# Substitutions in a minibinder against a Cytophagales thioesterase

A tryptophan on a β-strand of the target, a thioesterase from Cytophagales, marks a site built from both sheet and helix. A 73-residue minibinder pairs its own strand with the edge of that sheet and lays its helices over the adjoining surface. All structures and binding outcomes here are computational estimates, and none has been measured.

Target sequence: MKPKIYEHIIKVAEADIDELNHVNNVVYFNYLQQGDMAHWYSSVPTDISDSMRWVVKKHEIEYFRPAFLGDSIVVKTWVDNFSGVTSDRHYEIYKDHILLVKARTLWVALDPTSMRPKRVPVDLWESYFVV

Starting binder: MKYKMVLEFDIIEIKENGEDFDPETLRQAILFIEGQVIAYENLIEQGMNKESLKKLLEELKEILNEFKEILAQ

Predicted structure:
Amino acid sequence: MKPKIYEHIIKVAEADIDELNHVNNVVYFNYLQQGDMAHWYSSVPTDISDSMRWVVKKHEIEYFRPAFLGDSIVVKTWVDNFSGVTSDRHYEIYKDHILLVKARTLWVALDPTSMRPKRVPVDLWESYFVV
Amino acid sequence: MKYKMVLEFDIIEIKENGEDFDPETLRQAILFIEGQVIAYENLIEQGMNKESLKKLLEELKEILNEFKEILAQ
């Protein structure tokens, strides 16, 4: 099974820049999540997406090079594996094919009514992996 | 050189036992949820304007405010 890679393009805006004239490190959380949410809502039917909530259990991020005002960056994201109630999601951010950031998030699926862990539906495999 | 940050927290446990959590764990959760709020706002601005997304955004903002109040104590 090969993960489907989703790409999301972001133009770095003035609001993203800190006093040192590069993207504030915490703003990258927004960039990553723009990518993963776009992937989720573009790939999953509304009835499934409405039946689930995702909460973070662990997030790791590595910063290799900064981004600057006006840069066009690509957030590449994919799910490496679903395991029971979890999703292991990976991210890479590029400018001109140069890696800026790598990240990984362990997501836990919840039932929105009970707020207890919920098994990831098998149907998501077809949405997230190349058969 | 590279720089690594690791954030580890349980939003449900914080909601249930928030007064028992240390400030750094709350700070990490707040930072992550702030990123979610901005990401949802950007998706809505880009045309993904569904009522279910607006409701989810409201839920995240309520959680964010709750955690910030706990942190301020």
């Amino acid at each position: 099974m090969k993960p489907k890679i989703y790409e999301h393009i972001i133009k770095v805006a003035e609001a993203d820049i800190d006093e040192l004239n590069h993207v504030n490190n915490v703003v990258y959380f927004n960039y990553l999540q723009q990518g993963d949410m776009a992937h989720w809502y573009s790939s999953v039917p509304t009835d499934i997406s409405d039946s689930m909530r995702w909460v973070v259990k662990k997030h790791e991020i590595e910063y290799f090079r900064p981004a600057f005002l006006g840069d066009s960056i690509v957030v590449k994201t994919w799910v490496d594996n679903f395991s029971g109630v979890t999703s292991d999601r990976h991210y890479e951010i590029y400018k001109d094919h140069i890696l800026l950031v790598k990240a990984r998030t362990l997501w836990v699926a919840l039932d929105p009514t009970s707020m207890r862990p919920k098994r990831v539906p098998v149907d998501l495999w077809e949405s997230y992996f190349v058969v | 050189m590279k720089y690594k940050m690791v954030l580890e927290f349980d939003i449900i446990e914080i909601k249930e036992n928030g007064e028992d959590f240390d400030p750094e764990t709350l700070r990490q959760a707040i930072l992550f949820i702030e990123g979610q709020v901005i990401a949802y706002e950007n998706l809505i601005e880009q045309g993904m304007n569904k009522e279910s997304l607006k409701k989810l955004l409201e839920e995240l903002k309520e959680i964010l405010n709750e955690f910030k109040e706990i942190l301020a104590q």

Each design makes one substitution in the working design, the best binder so far, and is compared with it.

## 1. Ile12→Glu

Ile12, in the binder's first helix, rests against target Leu110. Glutamate here is predicted to diminish binding and is not kept. No reliable binding geometry emerges, plausibly because a charged group suits this nonpolar patch poorly.

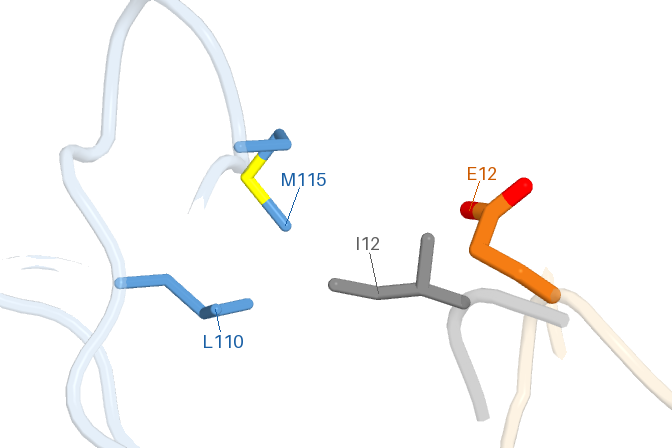
Ile12→Glu near target Leu110 and Met115, with the old side chain gray, the new one orange and target residues blue. The close-ups each come from a single predicted structure, whose polar contacts are dashed; a bond that most other predictions lack is treated as absent in the text.

## 2. Ile11→Val

In the same helix, Ile11 only grazes target Val55 and Val56. Shortening it to valine is computed to be unfavorable, so isoleucine stays. The binder's placement becomes uncertain, and the slight original contact offers little explanation.

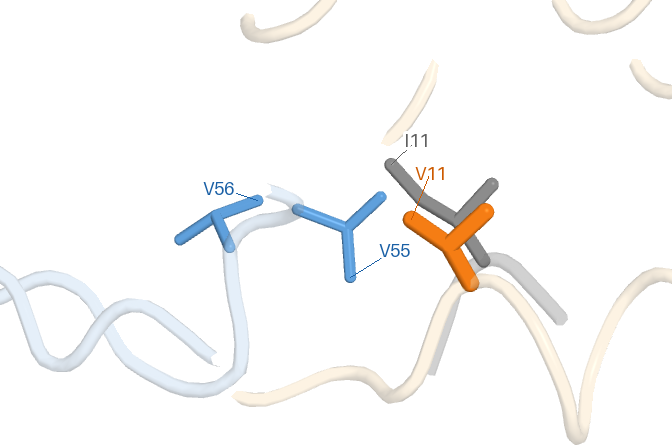
Ile11→Val beside target Val55 and Val56.

## 3. Leu7→Asp

Leu7, on the binder's strand, lies against target Phe29 and His59 and shares a backbone hydrogen bond with the latter. Aspartate is predicted to destabilize the complex greatly and is dropped. The model settles on no dependable arrangement, probably because burying a carboxylate in place of leucine is costly.

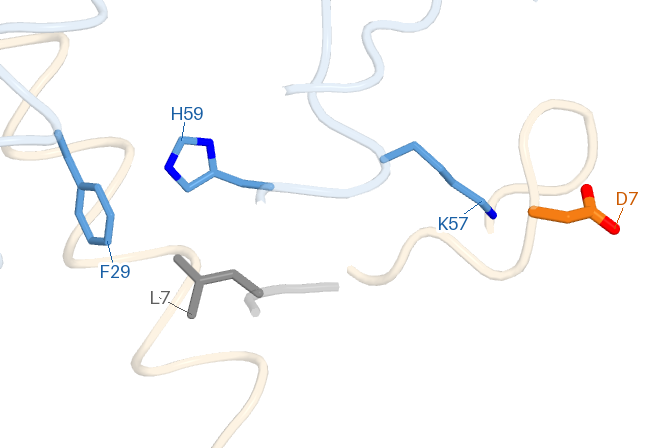
Leu7→Asp laid onto the working design's pose, with target Phe29, Lys57 and His59.

## 4. Lys2→Arg

Just before the binder's strand, Lys2 forms a salt bridge with target Glu62 and touches target Phe64. Predicted affinity is higher with arginine, which enters the working design. Both contacts persist, and binder Lys50 gains a hydrogen bond to the backbone of target Tyr41. The flat guanidinium group may be better suited to lying between a carboxylate and an aromatic ring.

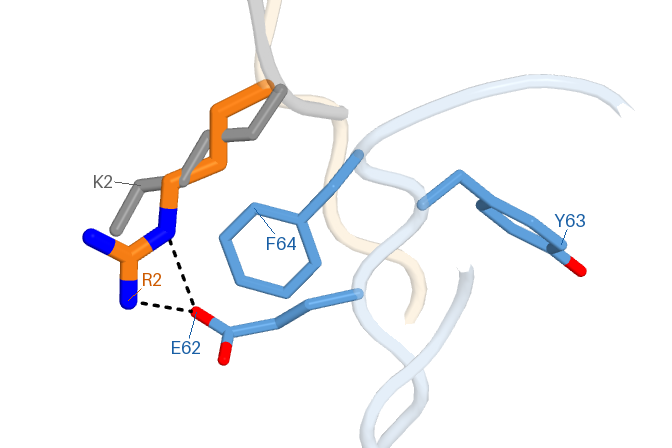
Lys2→Arg with target Glu62, Tyr63 and Phe64.

## 5. Tyr40→Gln

Tyr40, in the binder's second helix, leans on target Met37. Glutamine is predicted to boost binding and is carried forward. It hardly reaches Met37, but binder Gln36 now meets that residue, binder Leu43 meets target Ala38, and the backbone of binder Phe32 hydrogen-bonds to target Gln33. Although binder Met48 leaves target Tyr41, removing the bulky ring may let the helix seat better.

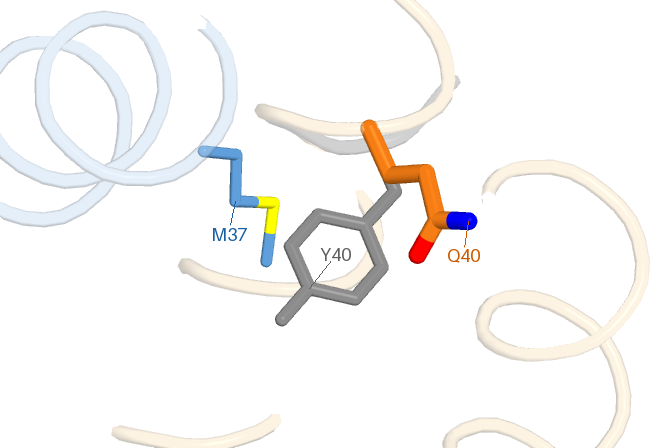
Tyr40→Gln next to target Met37.

## 6. Glu8→Val

Glu8, on the binder's strand, lies alongside target Lys58. With valine, predicted affinity is much lower, and glutamate is retained. No trustworthy model of the complex results. Lost attraction to the lysine is a possible cause, although the original contact is not a salt bridge.

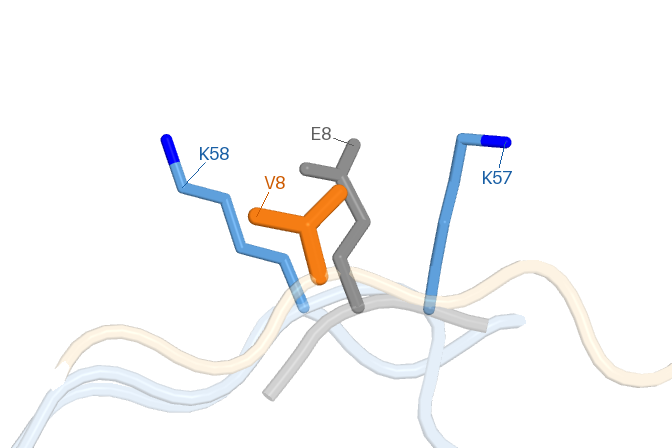
Glu8→Val with target Lys57 and Lys58.

## 7. Leu53→Ile

From the binder's third helix, Leu53 contacts target Tyr41. Its isomer isoleucine is computed to be highly unfavorable and is discarded. The binder cannot be placed with confidence. Since size and hydrophobicity are similar, branching next to the backbone may disturb the helix or its packing.

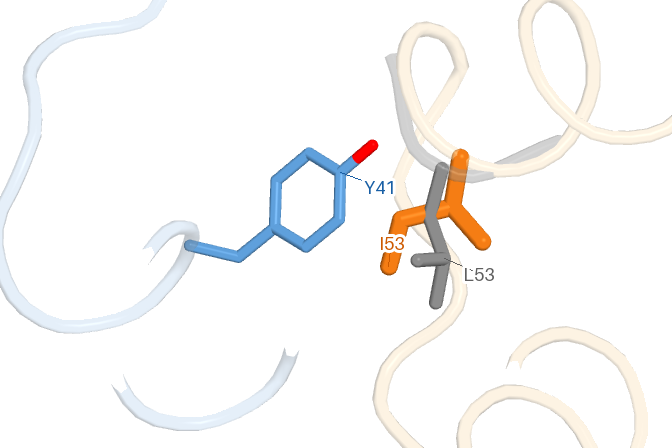
Leu53→Ile beside target Tyr41.

## 8. Ala39→Val

Ala39, in the binder's second helix, nestles among target Asn30, Gln33 and Gln34, its backbone hydrogen-bonded to Asn30. Valine is predicted to diminish binding sharply, so alanine remains. The bound arrangement is left unresolved, and a likely reason is too little room for a branched side chain between the helices.

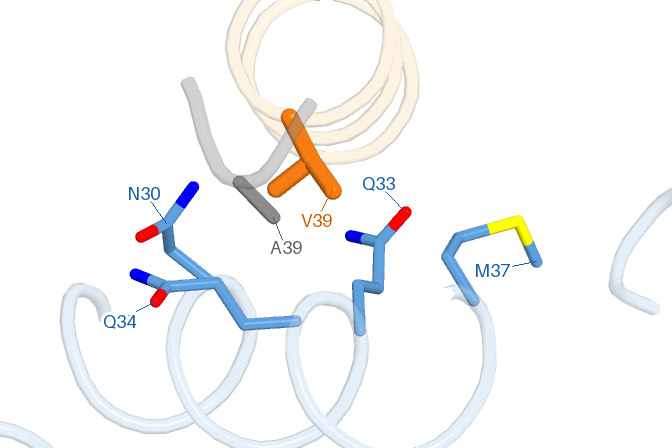
Ala39→Val among target Asn30, Gln33, Gln34 and Met37.

## 9. Gln40→Ala

Binder Gln40, introduced in design 5, makes only glancing contact with target Met37. Alanine is predicted to stabilize the complex substantially and joins the working design. It sits directly against Met37, while hydrogen bonds from binder Phe32 and Gln36 to target Gln33, and from binder Ala39 to target Asn30, disappear. A compact nonpolar contact and alanine's preference for helices appear to outweigh those losses.

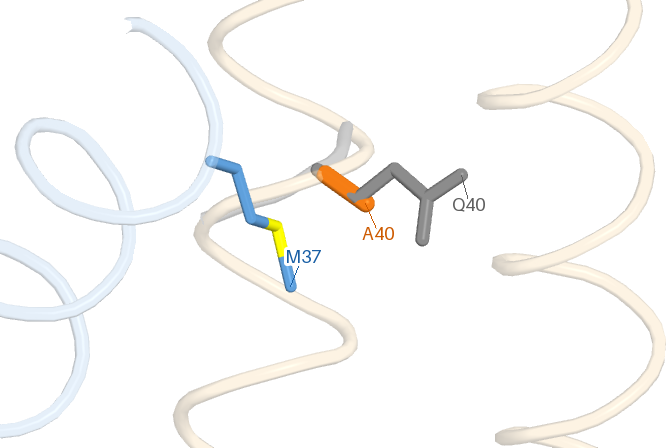
Gln40→Ala next to target Met37.

## 10. Ile38→Leu

Ile38, also in the binder's second helix, touches target Asn30. Leucine leaves predicted affinity essentially unchanged and is not adopted. It keeps that contact, and the backbone of binder Ala39 regains its bond to Asn30, while binder Val6 and Ile11 lose touch with target Lys58 and Val55, respectively. These changes may roughly cancel.

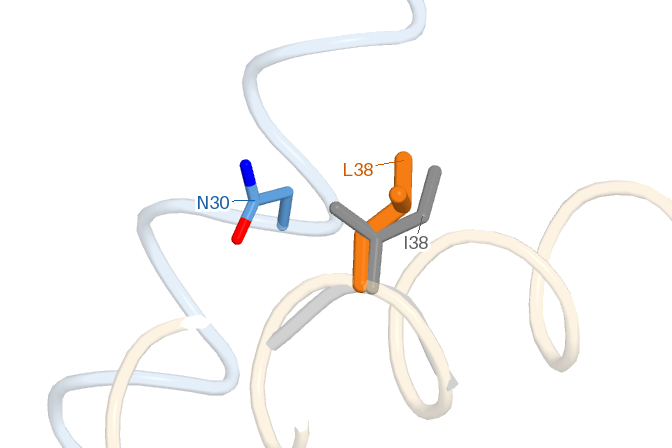
Ile38→Leu with target Asn30.

## 11. Glu8→Ala

On the binder's strand, Glu8 still lies against target Lys58. Trimming it to alanine is predicted to destabilize the complex severely, and the working design stands. The binder shifts, bringing Ala8 onto target Leu110. Despite new contacts elsewhere, binder Arg2 loses target Glu62 and Phe64, and binder Tyr3 loses its backbone pairing with target Tyr63. Together with the valine result, this suggests that glutamate's charge or length helps position the strand.

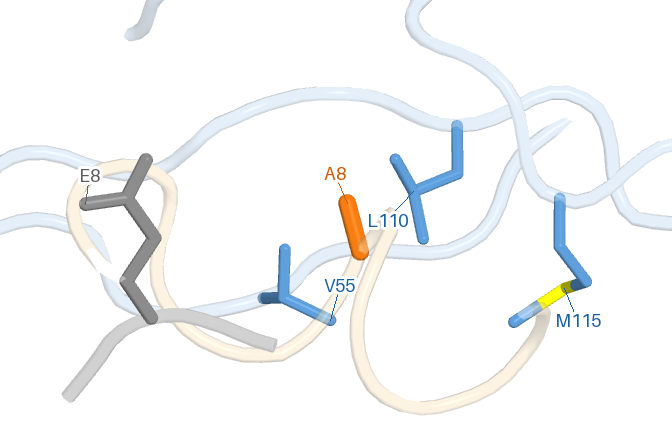
Glu8→Ala, with the old binder laid onto the new pose, near target Val55, Leu110 and Met115.

## 12. Glu59→Gln

Glu59, in the binder's third helix, forms a salt bridge with target Arg53. The substitution is computed to be about neutral and is not carried forward. Glutamine hydrogen-bonds to the same arginine, suggesting that an uncharged polar partner suffices.

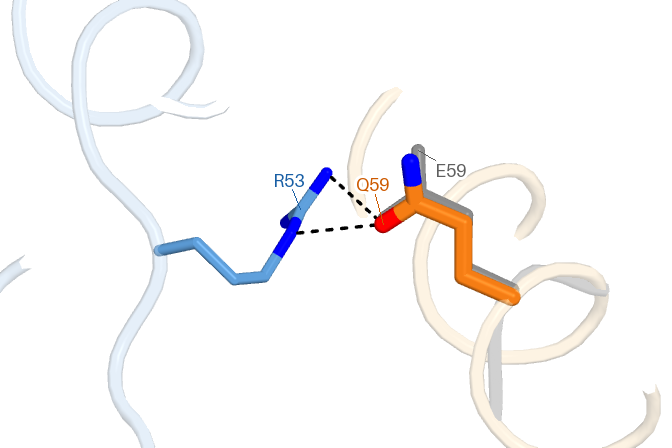
Glu59→Gln beside target Arg53.

## 13. Gly35→Lys

Gly35, in the binder's second helix, scarcely contacts target Phe29, Asn30 and Gln33. Predicted binding is about the same with lysine, so glycine stays. The long side chain reaches target Val26, Phe29 and Asn30, but binder Ile38 and Ala39 part from Asn30, and binder Leu7 no longer packs against target His59. Gains and losses seem to balance.

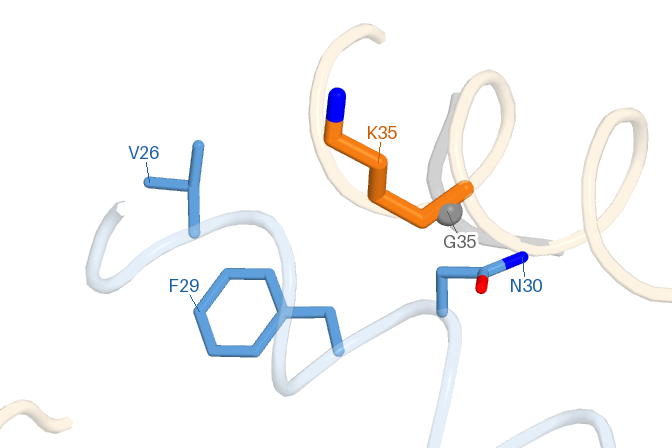
Gly35→Lys with target Val26, Phe29 and Asn30.

## 14. Ile12→Met

In the working design, Ile12 of the first helix touches both target Leu110 and Met115. Methionine makes little difference to predicted affinity and is not kept. It retains only the Met115 contact. Set beside the glutamate result, this suggests that nonpolar character matters more here than exact shape.

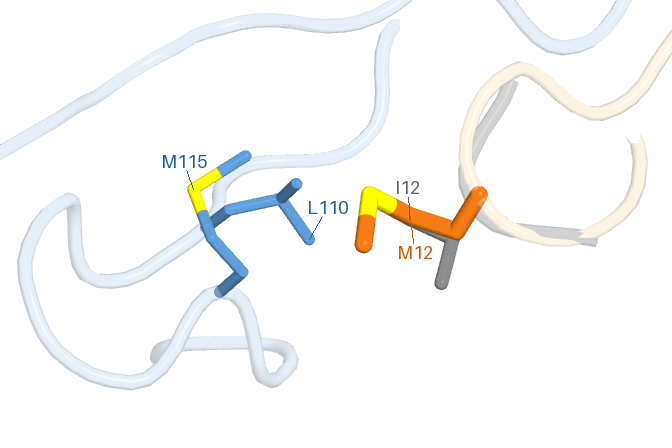
Ile12→Met near target Leu110 and Met115.

## 15. Ala39→Gln

Binder Ala39 remains tucked against Asn30, Gln33 and Gln34 of the target helix. Glutamine is computed to be strongly unfavorable and is set aside. It hydrogen-bonds to target Asn30 and reaches target Met37, and polar contacts form elsewhere, but binder Gln36, Ile38 and Asn42 lose packing against that helix. As with valine, added bulk probably disrupts a close fit.

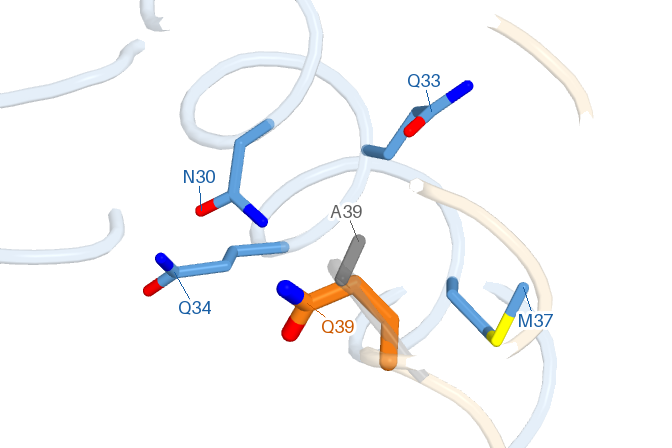
Ala39→Gln among target Asn30, Gln33, Gln34 and Met37.

## 16. Asp10→Arg

Asp10, in the loop after the binder's strand, forms a salt bridge with target Lys57 in the starting complex but only brushes it in the working design. Predicted affinity is far lower with arginine, and aspartate is kept. No credible bound structure is obtained. Repulsion from the target's nearby lysines may be responsible.

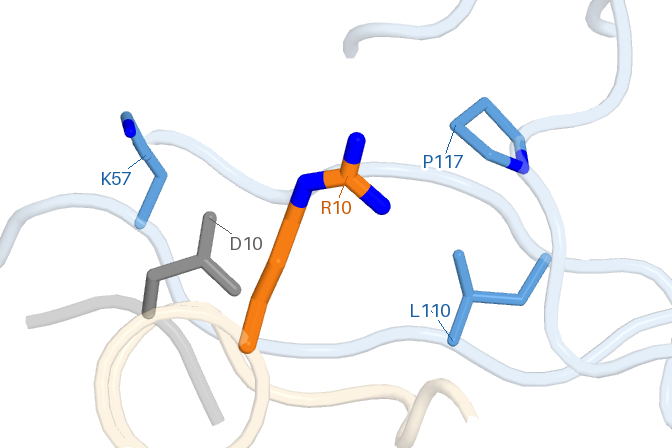
Asp10→Arg laid onto the working design's pose, with target Lys57, Leu110 and Pro117.

## The final design and what the predictions favor

Design 9 is the best overall. It differs from the start by Lys2→Arg and Tyr40→Ala, its predicted affinity is much higher, and its interface is modelled with confidence.

Final binder: MRYKMVLEFDIIEIKENGEDFDPETLRQAILFIEGQVIAAENLIEQGMNKESLKKLLEELKEILNEFKEILAQ

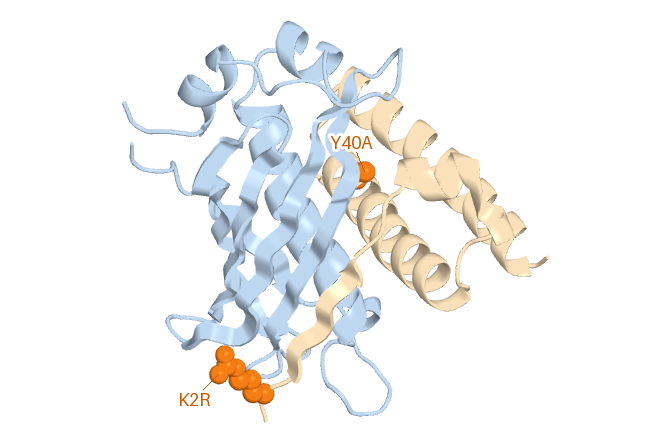
The final complex, with the target pale blue, the binder pale orange and the side chains from Lys2→Arg and Tyr40→Ala as orange spheres.

The predictions favor a binder whose residues 3, 5, 7 and 9 pair through the backbone with target Tyr63, Ile61, His59 and Lys57. Along this stretch they prefer arginine at binder position 2, hydrophobic leucine at 7, and acidic residues at 8 and 10. The first helix fares best with isoleucine at 11 and a nonpolar residue at 12. Binder Phe32 contacts target Trp107 and its neighbors, though no substitution tests it.

Against the target helix bearing Met37, the predictions favor small side chains, with alanine at binder positions 39 and 40, while leucine at 53 suits target Tyr41. Binder positions 35, 38 and 59 tolerate the alternatives tried. The changes to avoid are negative charge at 7 or 12, positive charge at 10, small nonpolar residues at 8, β-branching at 53, and bulk at 39, even when it adds hydrogen bonds.